# Reading a nanobody's interface with a RelE/ParE toxin

The target is a RelE/ParE family toxin from a type II toxin-antitoxin system of Lautropia mirabilis. Its binding site combines a largely hydrophobic helical surface with a neighbouring strand and loops.

Target sequence: MKRKTLKVVYSQAAVESISDIVSYCRREFGVSVGRRVRAEFDAVRLLLAQFHYLCPTIERGSVYRKFITAGKNTIVYRFDPIGTEDRILIVAVFSAGTNIDYSDIID

Starting nanobody: QVQLVESGGGLVQPGGSLRLSCAASGITFSLSFLGWYRQAPGKQRELVARSDPGGSTNYADSVKGRFTISRDNDKSTVYLQMNSLKPEDTAVYYCNIISVDALLDEVSNSWGQGTQVTVSS

Predicted starting complex, target first:
Amino acid sequence: MKRKTLKVVYSQAAVESISDIVSYCRREFGVSVGRRVRAEFDAVRLLLAQFHYLCPTIERGSVYRKFITAGKNTIVYRFDPIGTEDRILIVAVFSAGTNIDYSDIID
Amino acid sequence: QVQLVESGGGLVQPGGSLRLSCAASGITFSLSFLGWYRQAPGKQRELVARSDPGGSTNYADSVKGRFTISRDNDKSTVYLQMNSLKPEDTAVYYCNIISVDALLDEVSNSWGQGTQVTVSS
Repeated sequence: MKRKTLKVVYSQAAVESISDIVSYCRREFGVSVGRRVRAEFDAVRLLLAQFHYLCPTIERGSVYRKFITAGKNTIVYRFDPIGTEDRILIVAVFSAGTNIDYSDIID
Repeated sequence: QVQLVESGGGLVQPGGSLRLSCAASGITFSLSFLGWYRQAPGKQRELVARSDPGGSTNYADSVKGRFTISRDNDKSTVYLQMNSLKPEDTAVYYCNIISVDALLDEVSNSWGQGTQVTVSS
């Protein structure tokens, strides 16, 4: 039995953060680094669509989980069962080195 | 094609140690979920240890404090250090790697062939 591949949806904040991180990496480290960072985010989307349940929760009992990329960017997401179609909602993305305050996560 | 090569199993006395290795090829190892599972005769396969790409680890309660999962991204290898071994640790141990193709075509979920660990009193 294959697990269902879930739709992955992004908050506007997450879209903006990903764009900012990729642009920063391209500017500071070159085009090839920027492409690699974009590819990492794309790969995470594929992984979370099928294997969202493998990542740790941001804290005990939370509906939010986190995926930390090889480049140490943090993707915060949740399984979203509301409505007629289950999905993964990526709510926030934080760049490497950020002191993350999870109380700022927008529902 | 993803290939997994497990090694390091064997026969050991209670209280002894073993180190399992699983070398992988054909994947983007740094973005992989890595795991060790075990299956004793007549039992279901159970999780022993998992490591996510960010370095977070998770262990079965029965092995916490005795087993350590680690990874070497340069060698594309995941390890399981097993200390203070007990007879109830006797099982076939499998590595599991969940990853994405470097070309981002699809997710793979690969299993090793298994390596026997026997702890004999």

All structures and binding effects here are computed predictions, not laboratory measurements. Numbering runs sequentially along each chain, with no antibody scheme. Every substitution is in the nanobody, and each mutant is compared with the template, the best design so far.

## The CDR3 loop

L104 in CDR3 makes no lasting contact with the toxin. Would L104A tighten or loosen the predicted grip?

Result: Neither, likely. Alanine also stays clear of the target, so the larger side chain seems dispensable.

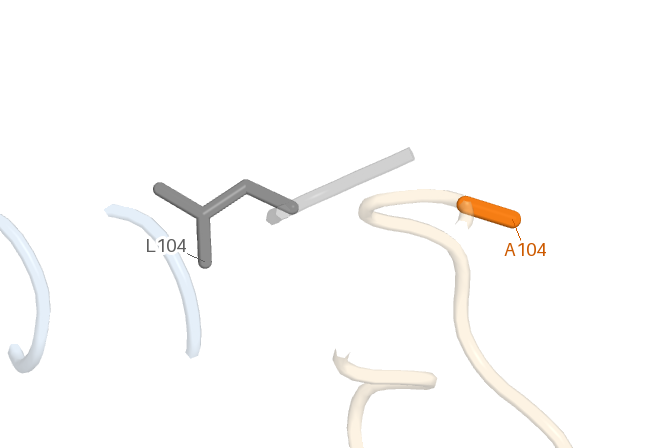
L104A, with no target residue near enough to draw; close-ups show old side chains in gray, new ones in orange and target residues in blue. In every panel, a dashed line is a polar contact in that particular model; the description keeps to bonds found in a majority of the models.

Its neighbour L103 also lacks a steady contact. True or false: L103E changes predicted binding very little.

Result: False; it improves, and L103E joins the template. Glutamate finds no steady partner either, so contacts do not explain the gain. A charge may simply suit a position that could face water.

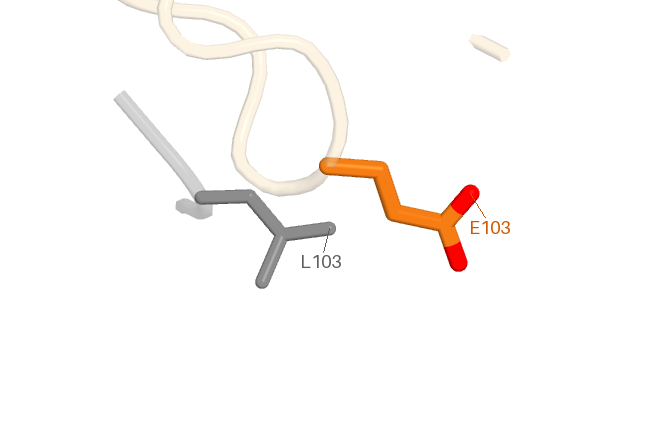
L103E, with no target residue close enough to show.

## Along the target's strand

L31 in CDR1 rests against the toxin's E40, F67 and T69. How does L31M alter modelled recognition?

Result: Recognition improves, and L31M is carried forward. Methionine keeps those partners and adds A70, probably because its longer, flexible chain follows the surface better. The nanobody's G54 also makes backbone hydrogen bonds to the toxin's I68 and K72 in this model.

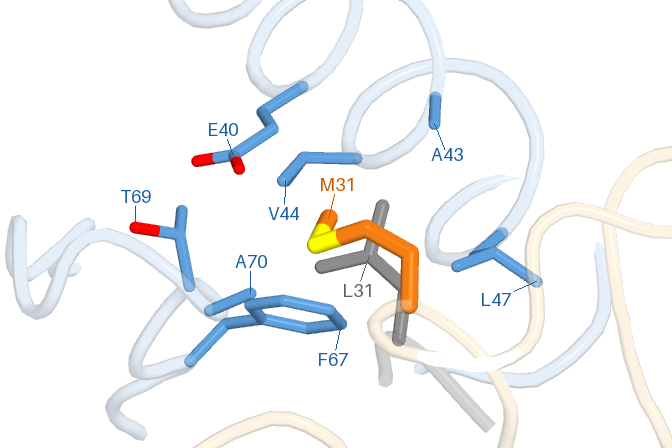
L31M among target residues including E40, F67, T69 and A70.

Those bonds to I68 and K72 place G54, in CDR2, right beside the strand. Would dropping G54A from the panel mean missing a better binder?

Result: No; predicted binding declines sharply. Alanine touches I68, but both hydrogen bonds disappear. Even a methyl group may crowd the strand or disfavor a backbone shape that glycine allows.

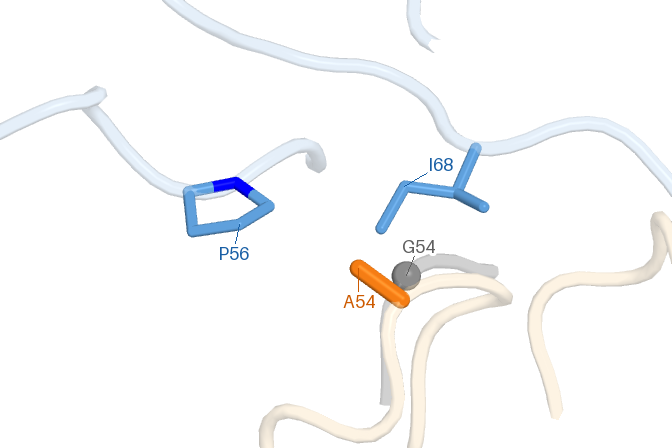
G54A beside the target's P56 and I68.

## Around the target's F51 and L54

F33 in CDR1 lies against the toxin's L54, C55 and F67. Does F33S show enhanced predicted affinity?

Result: No, it is greatly diminished. Serine only grazes target L47, the nanobody shifts, and its M31 loses F67, T69 and A70. The phenyl ring appears to fill a hydrophobic space and steady the whole arrangement.

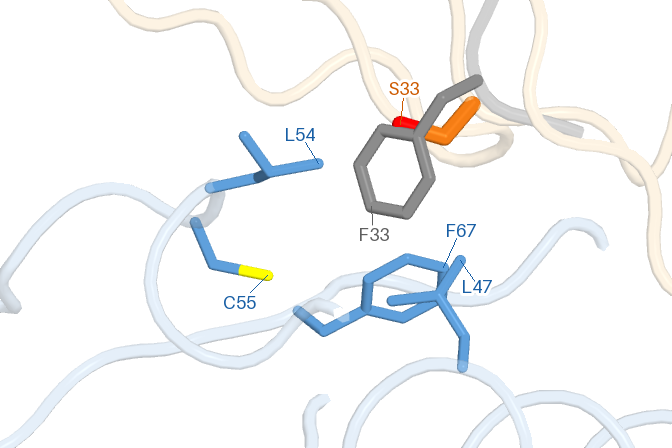
F33S with the target's L47, L54, C55 and F67.

I98 in CDR3 meets the toxin's F51. What is the expected outcome of I98F?

Result: Probably much weaker binding. The mutant has no reliable modelled placement, so its contacts cannot be interpreted. A rigid ring may be too bulky where isoleucine fits.

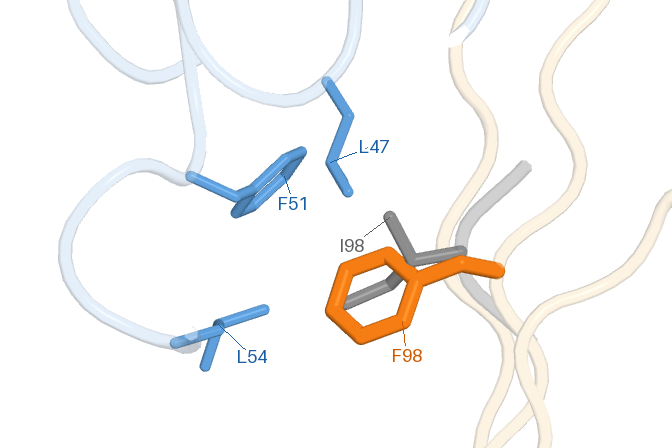
I98F near the target's L47, F51 and L54.

R50 in CDR2 hydrogen-bonds to the backbone of the toxin's L54. Would R50E tighten or loosen the predicted grip?

Result: Neither, likely, and the template stays. Glutamate only brushes L54 and the nanobody's G54 loses its hydrogen bonds, while its D52 and S56 gain contact with target P56. Those gains may compensate, and a positive charge here seems unnecessary.

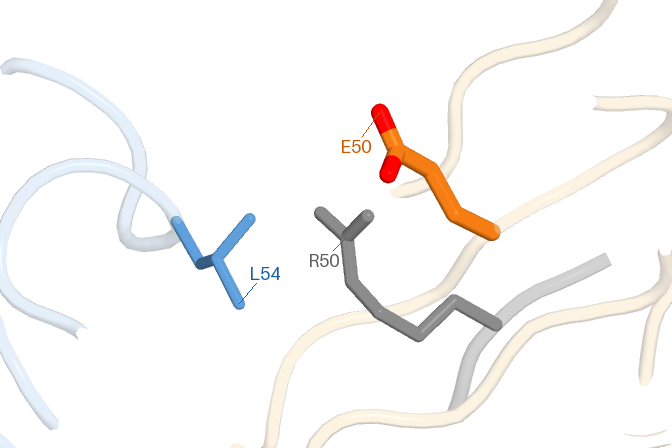
R50E next to the target's L54.

## The helix face and the strand beside it

M31 spans the toxin's E40, F67, T69 and A70. True or false: M31N changes predicted binding very little.

Result: False; it deteriorates badly. Asparagine hydrogen-bonds to the A70 backbone but gives up methionine's packing. With leucine, methionine and asparagine compared, nonpolar reach looks more valuable here than that bond.

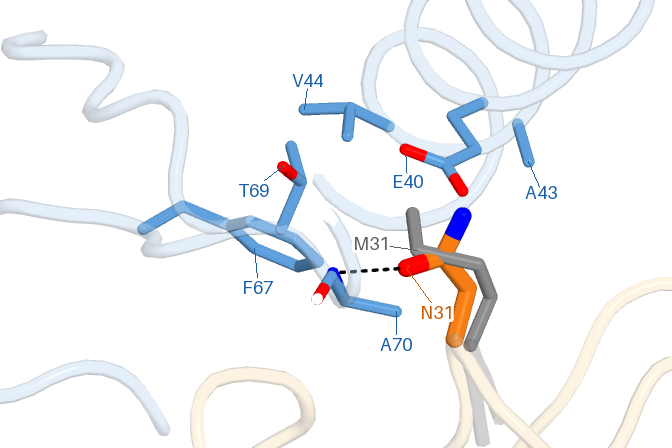
M31N with target residues including E40, F67, T69 and A70.

V100 in CDR3 nestles against A43, L46 and L47 on the toxin's helix. How does V100M alter modelled recognition?

Result: Recognition worsens greatly. Methionine retains A43 and L46 but loses L47. Being hydrophobic is apparently not enough, and valine's compact shape probably matters.

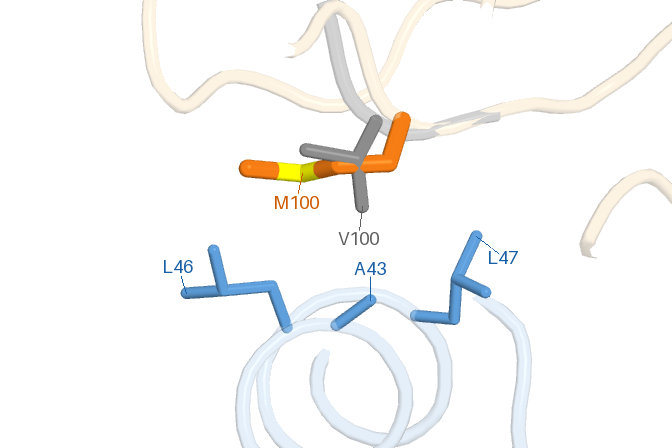
V100M against the target's A43, L46 and L47.

Back in CDR2, the backbone of G54 bonds to the toxin's I68 and K72. Would leaving out G54R mean missing a better binder?

Result: No; predicted binding falls steeply. Like alanine, arginine contacts I68 and forfeits both bonds. The shared pattern suggests that having a side chain matters more than its charge.

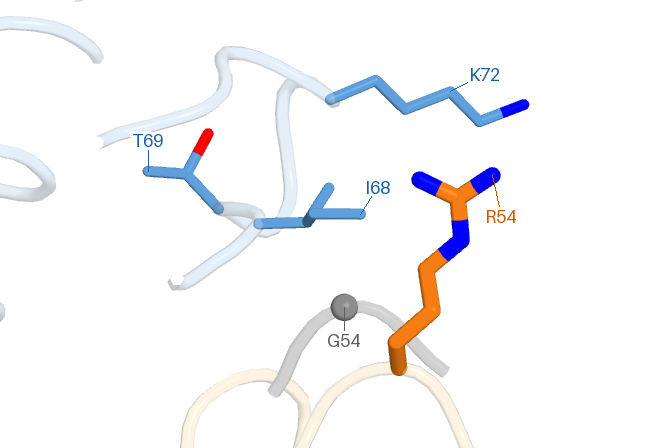
G54R near the target's I68, T69 and K72.

G54Y puts an aromatic ring at the same spot by I68 and K72. Does it show enhanced predicted affinity?

Result: No, it is far lower. The complex is too uncertain for its contacts to be read, but the outcome fits a position that needs glycine's small size or flexibility.

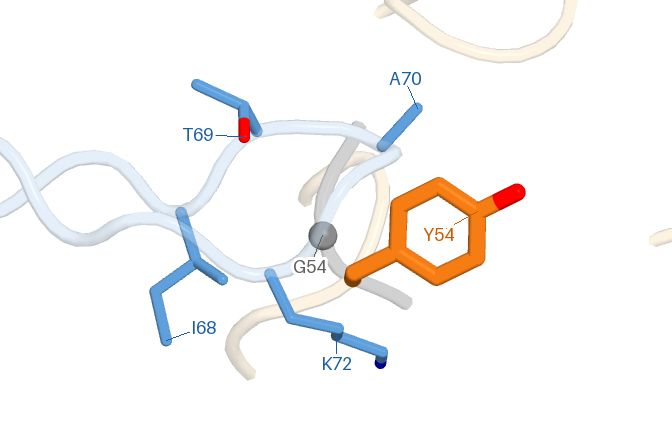
G54Y with the target's I68, T69, A70 and K72.

V100 faces the toxin's nonpolar A43, L46 and L47. What is the expected outcome of V100N?

Result: Probably much poorer binding. Asparagine keeps A43 and L47 but loses L46, and the nanobody's G54 bonds vanish too. An amide is likely costly against this greasy patch. Together with methionine, it suggests that both size and hydrophobicity count.

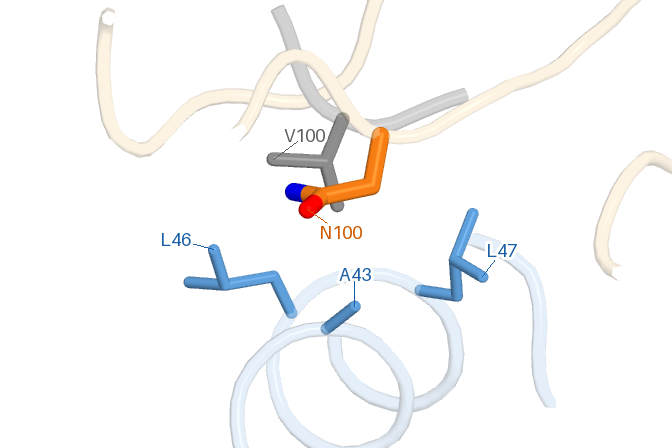
V100N facing the target's A43, L46 and L47.

## The rim of the site

D105 in CDR3 only skims the toxin's L46. Would D105V tighten or loosen the predicted grip?

Result: Loosen it. Valine gains contact with target D42 and A43, but the nanobody's V100 loses L46 and its G54 loses its hydrogen bonds. The new packing may come at the expense of a better fit elsewhere.

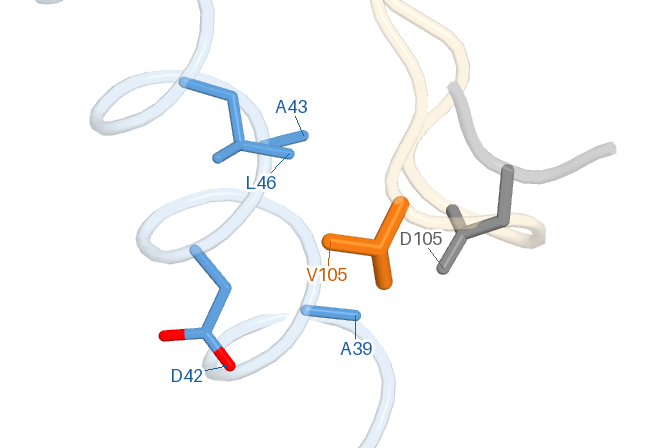
D105V beside the target's A39, D42, A43 and L46.

D52 in CDR2 lightly touches the toxin's L54 and P56. True or false: D52T changes predicted binding very little.

Result: False; it deteriorates markedly. The nanobody shifts, with T52 hydrogen-bonding to target E40 and touching T69, while its M31 loses E40, F67 and T69. The new bond seems a poor exchange for that packing.

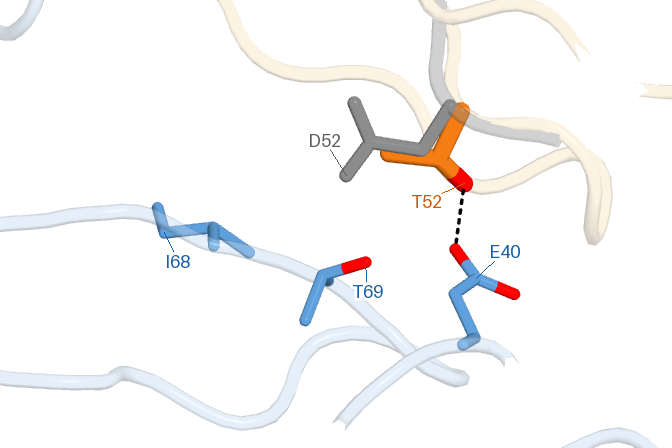
D52T with the target's E40, I68 and T69.

D52I instead places a hydrocarbon side chain by the toxin's L54 and P56. How does it alter modelled recognition?

Result: Recognition improves, and D52I enters the template. Isoleucine lightly touches target L54, C55 and P56, and the nanobody's R50 settles against L54. Threonine also removes the charge and is also branched, so isoleucine's nonpolar bulk is the likelier benefit, though such faint contacts leave this uncertain.

The G54 hydrogen bonds are absent in this improved design. Their loss alone therefore seems unlikely to explain why replacing the glycine costs so much.

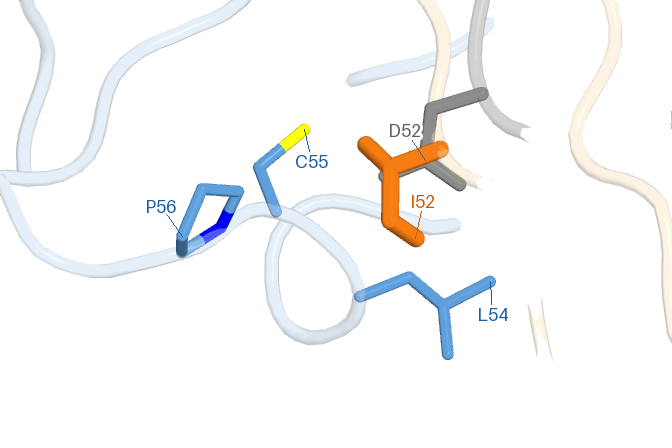
D52I alongside the target's L54, C55 and P56.

## Near the target's F51 and L46

N109 in CDR3 leans on the toxin's F51. Would skipping N109L mean missing a better binder?

Result: No, it is predicted to bind about the same and is not kept. Leucine also meets F51, suggesting that this position accepts polar or nonpolar side chains of similar size.

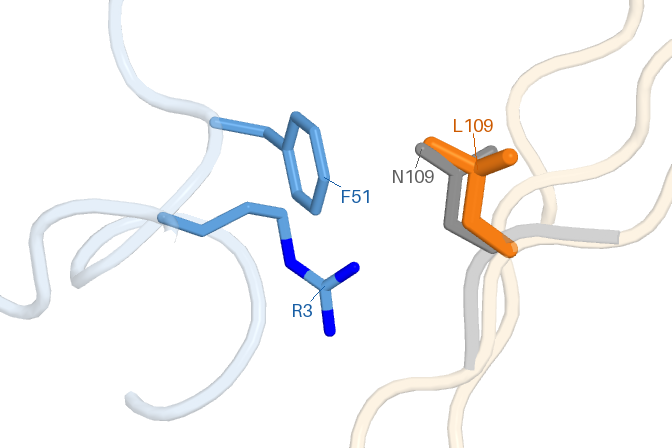
N109L near the target's R3 and F51.

In the current template, F33 contacts the toxin's L47, L54, C55 and F67. Does F33Y show enhanced predicted affinity?

Result: No, it is much diminished. Tyrosine keeps those partners, adds F51 and hydrogen-bonds to its backbone, so the contacts do not explain the drop. Burying a hydroxyl may cost more than the bond repays. Both serine and tyrosine point toward a space suited to a plain phenyl ring.

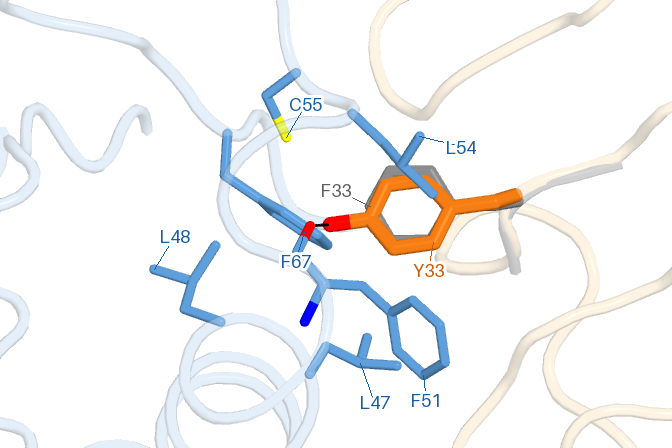
F33Y among target residues including L47, F51, L54, C55 and F67.

E106 in CDR3 makes only glancing contact with the toxin's L46. What is the expected outcome of E106M?

Result: Probably unchanged binding, so the template stands. Methionine is just as marginal against L46, and its hydrophobicity likely has little to act on.

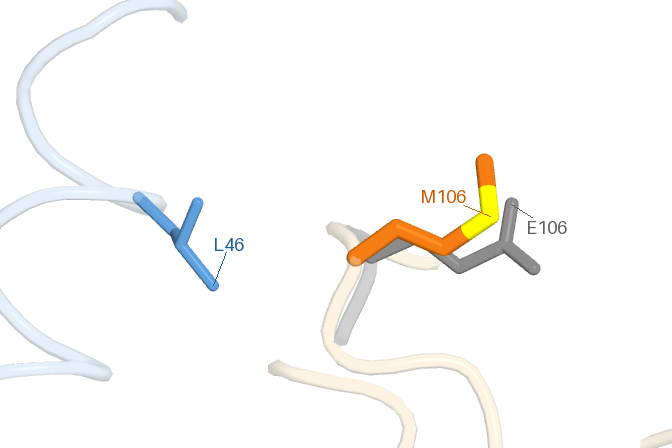
E106M near the target's L46.

## What this toxin wants from a binder

The best design is L31M+D52I+L103E. It is predicted to bind far better than the starting nanobody, with a confidently modelled interface.

Final nanobody: QVQLVESGGGLVQPGGSLRLSCAASGITFSMSFLGWYRQAPGKQRELVARSIPGGSTNYADSVKGRFTISRDNDKSTVYLQMNSLKPEDTAVYYCNIISVDAELDEVSNSWGQGTQVTVSS

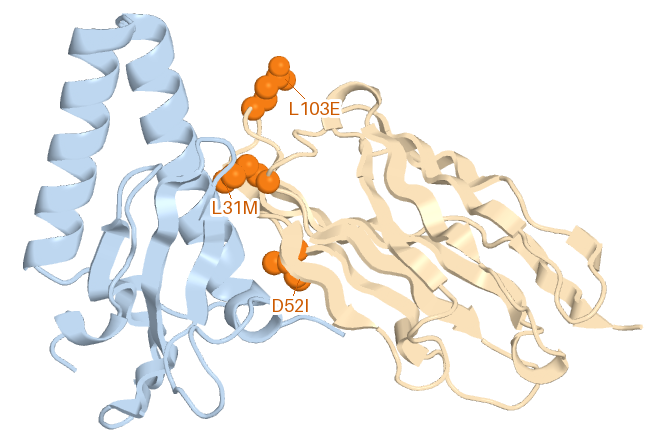
The final complex, with the target in pale blue, the binder in pale orange and side chains that differ from the start as orange spheres.

The predictions favor closely fitted hydrophobic side chains at the centre. In CDR1, that means methionine at 31, reaching the toxin's E40, F67, T69 and A70, and phenylalanine at 33 against its L47, L54, C55 and F67. In CDR3, they favor isoleucine at 98 against target F51 and compact valine at 100 on the helix. The nanobody's V107 and P53 also carry contacts, but neither is varied here.

Around that core, the predictions favor isoleucine at binder position 52, glycine at 54, glutamate at 103 and aspartate over valine at 105. Positions 50, 104, 106 and 109 each tolerate the substitution tried.

They argue against a side chain at binder position 54, extra bulk at 98 or 100, threonine at 52, and polar groups at 31, 33 or 100. A new hydrogen bond is no guarantee of progress on this surface: M31N, D52T and F33Y each gain one, and each is predicted to bind far worse.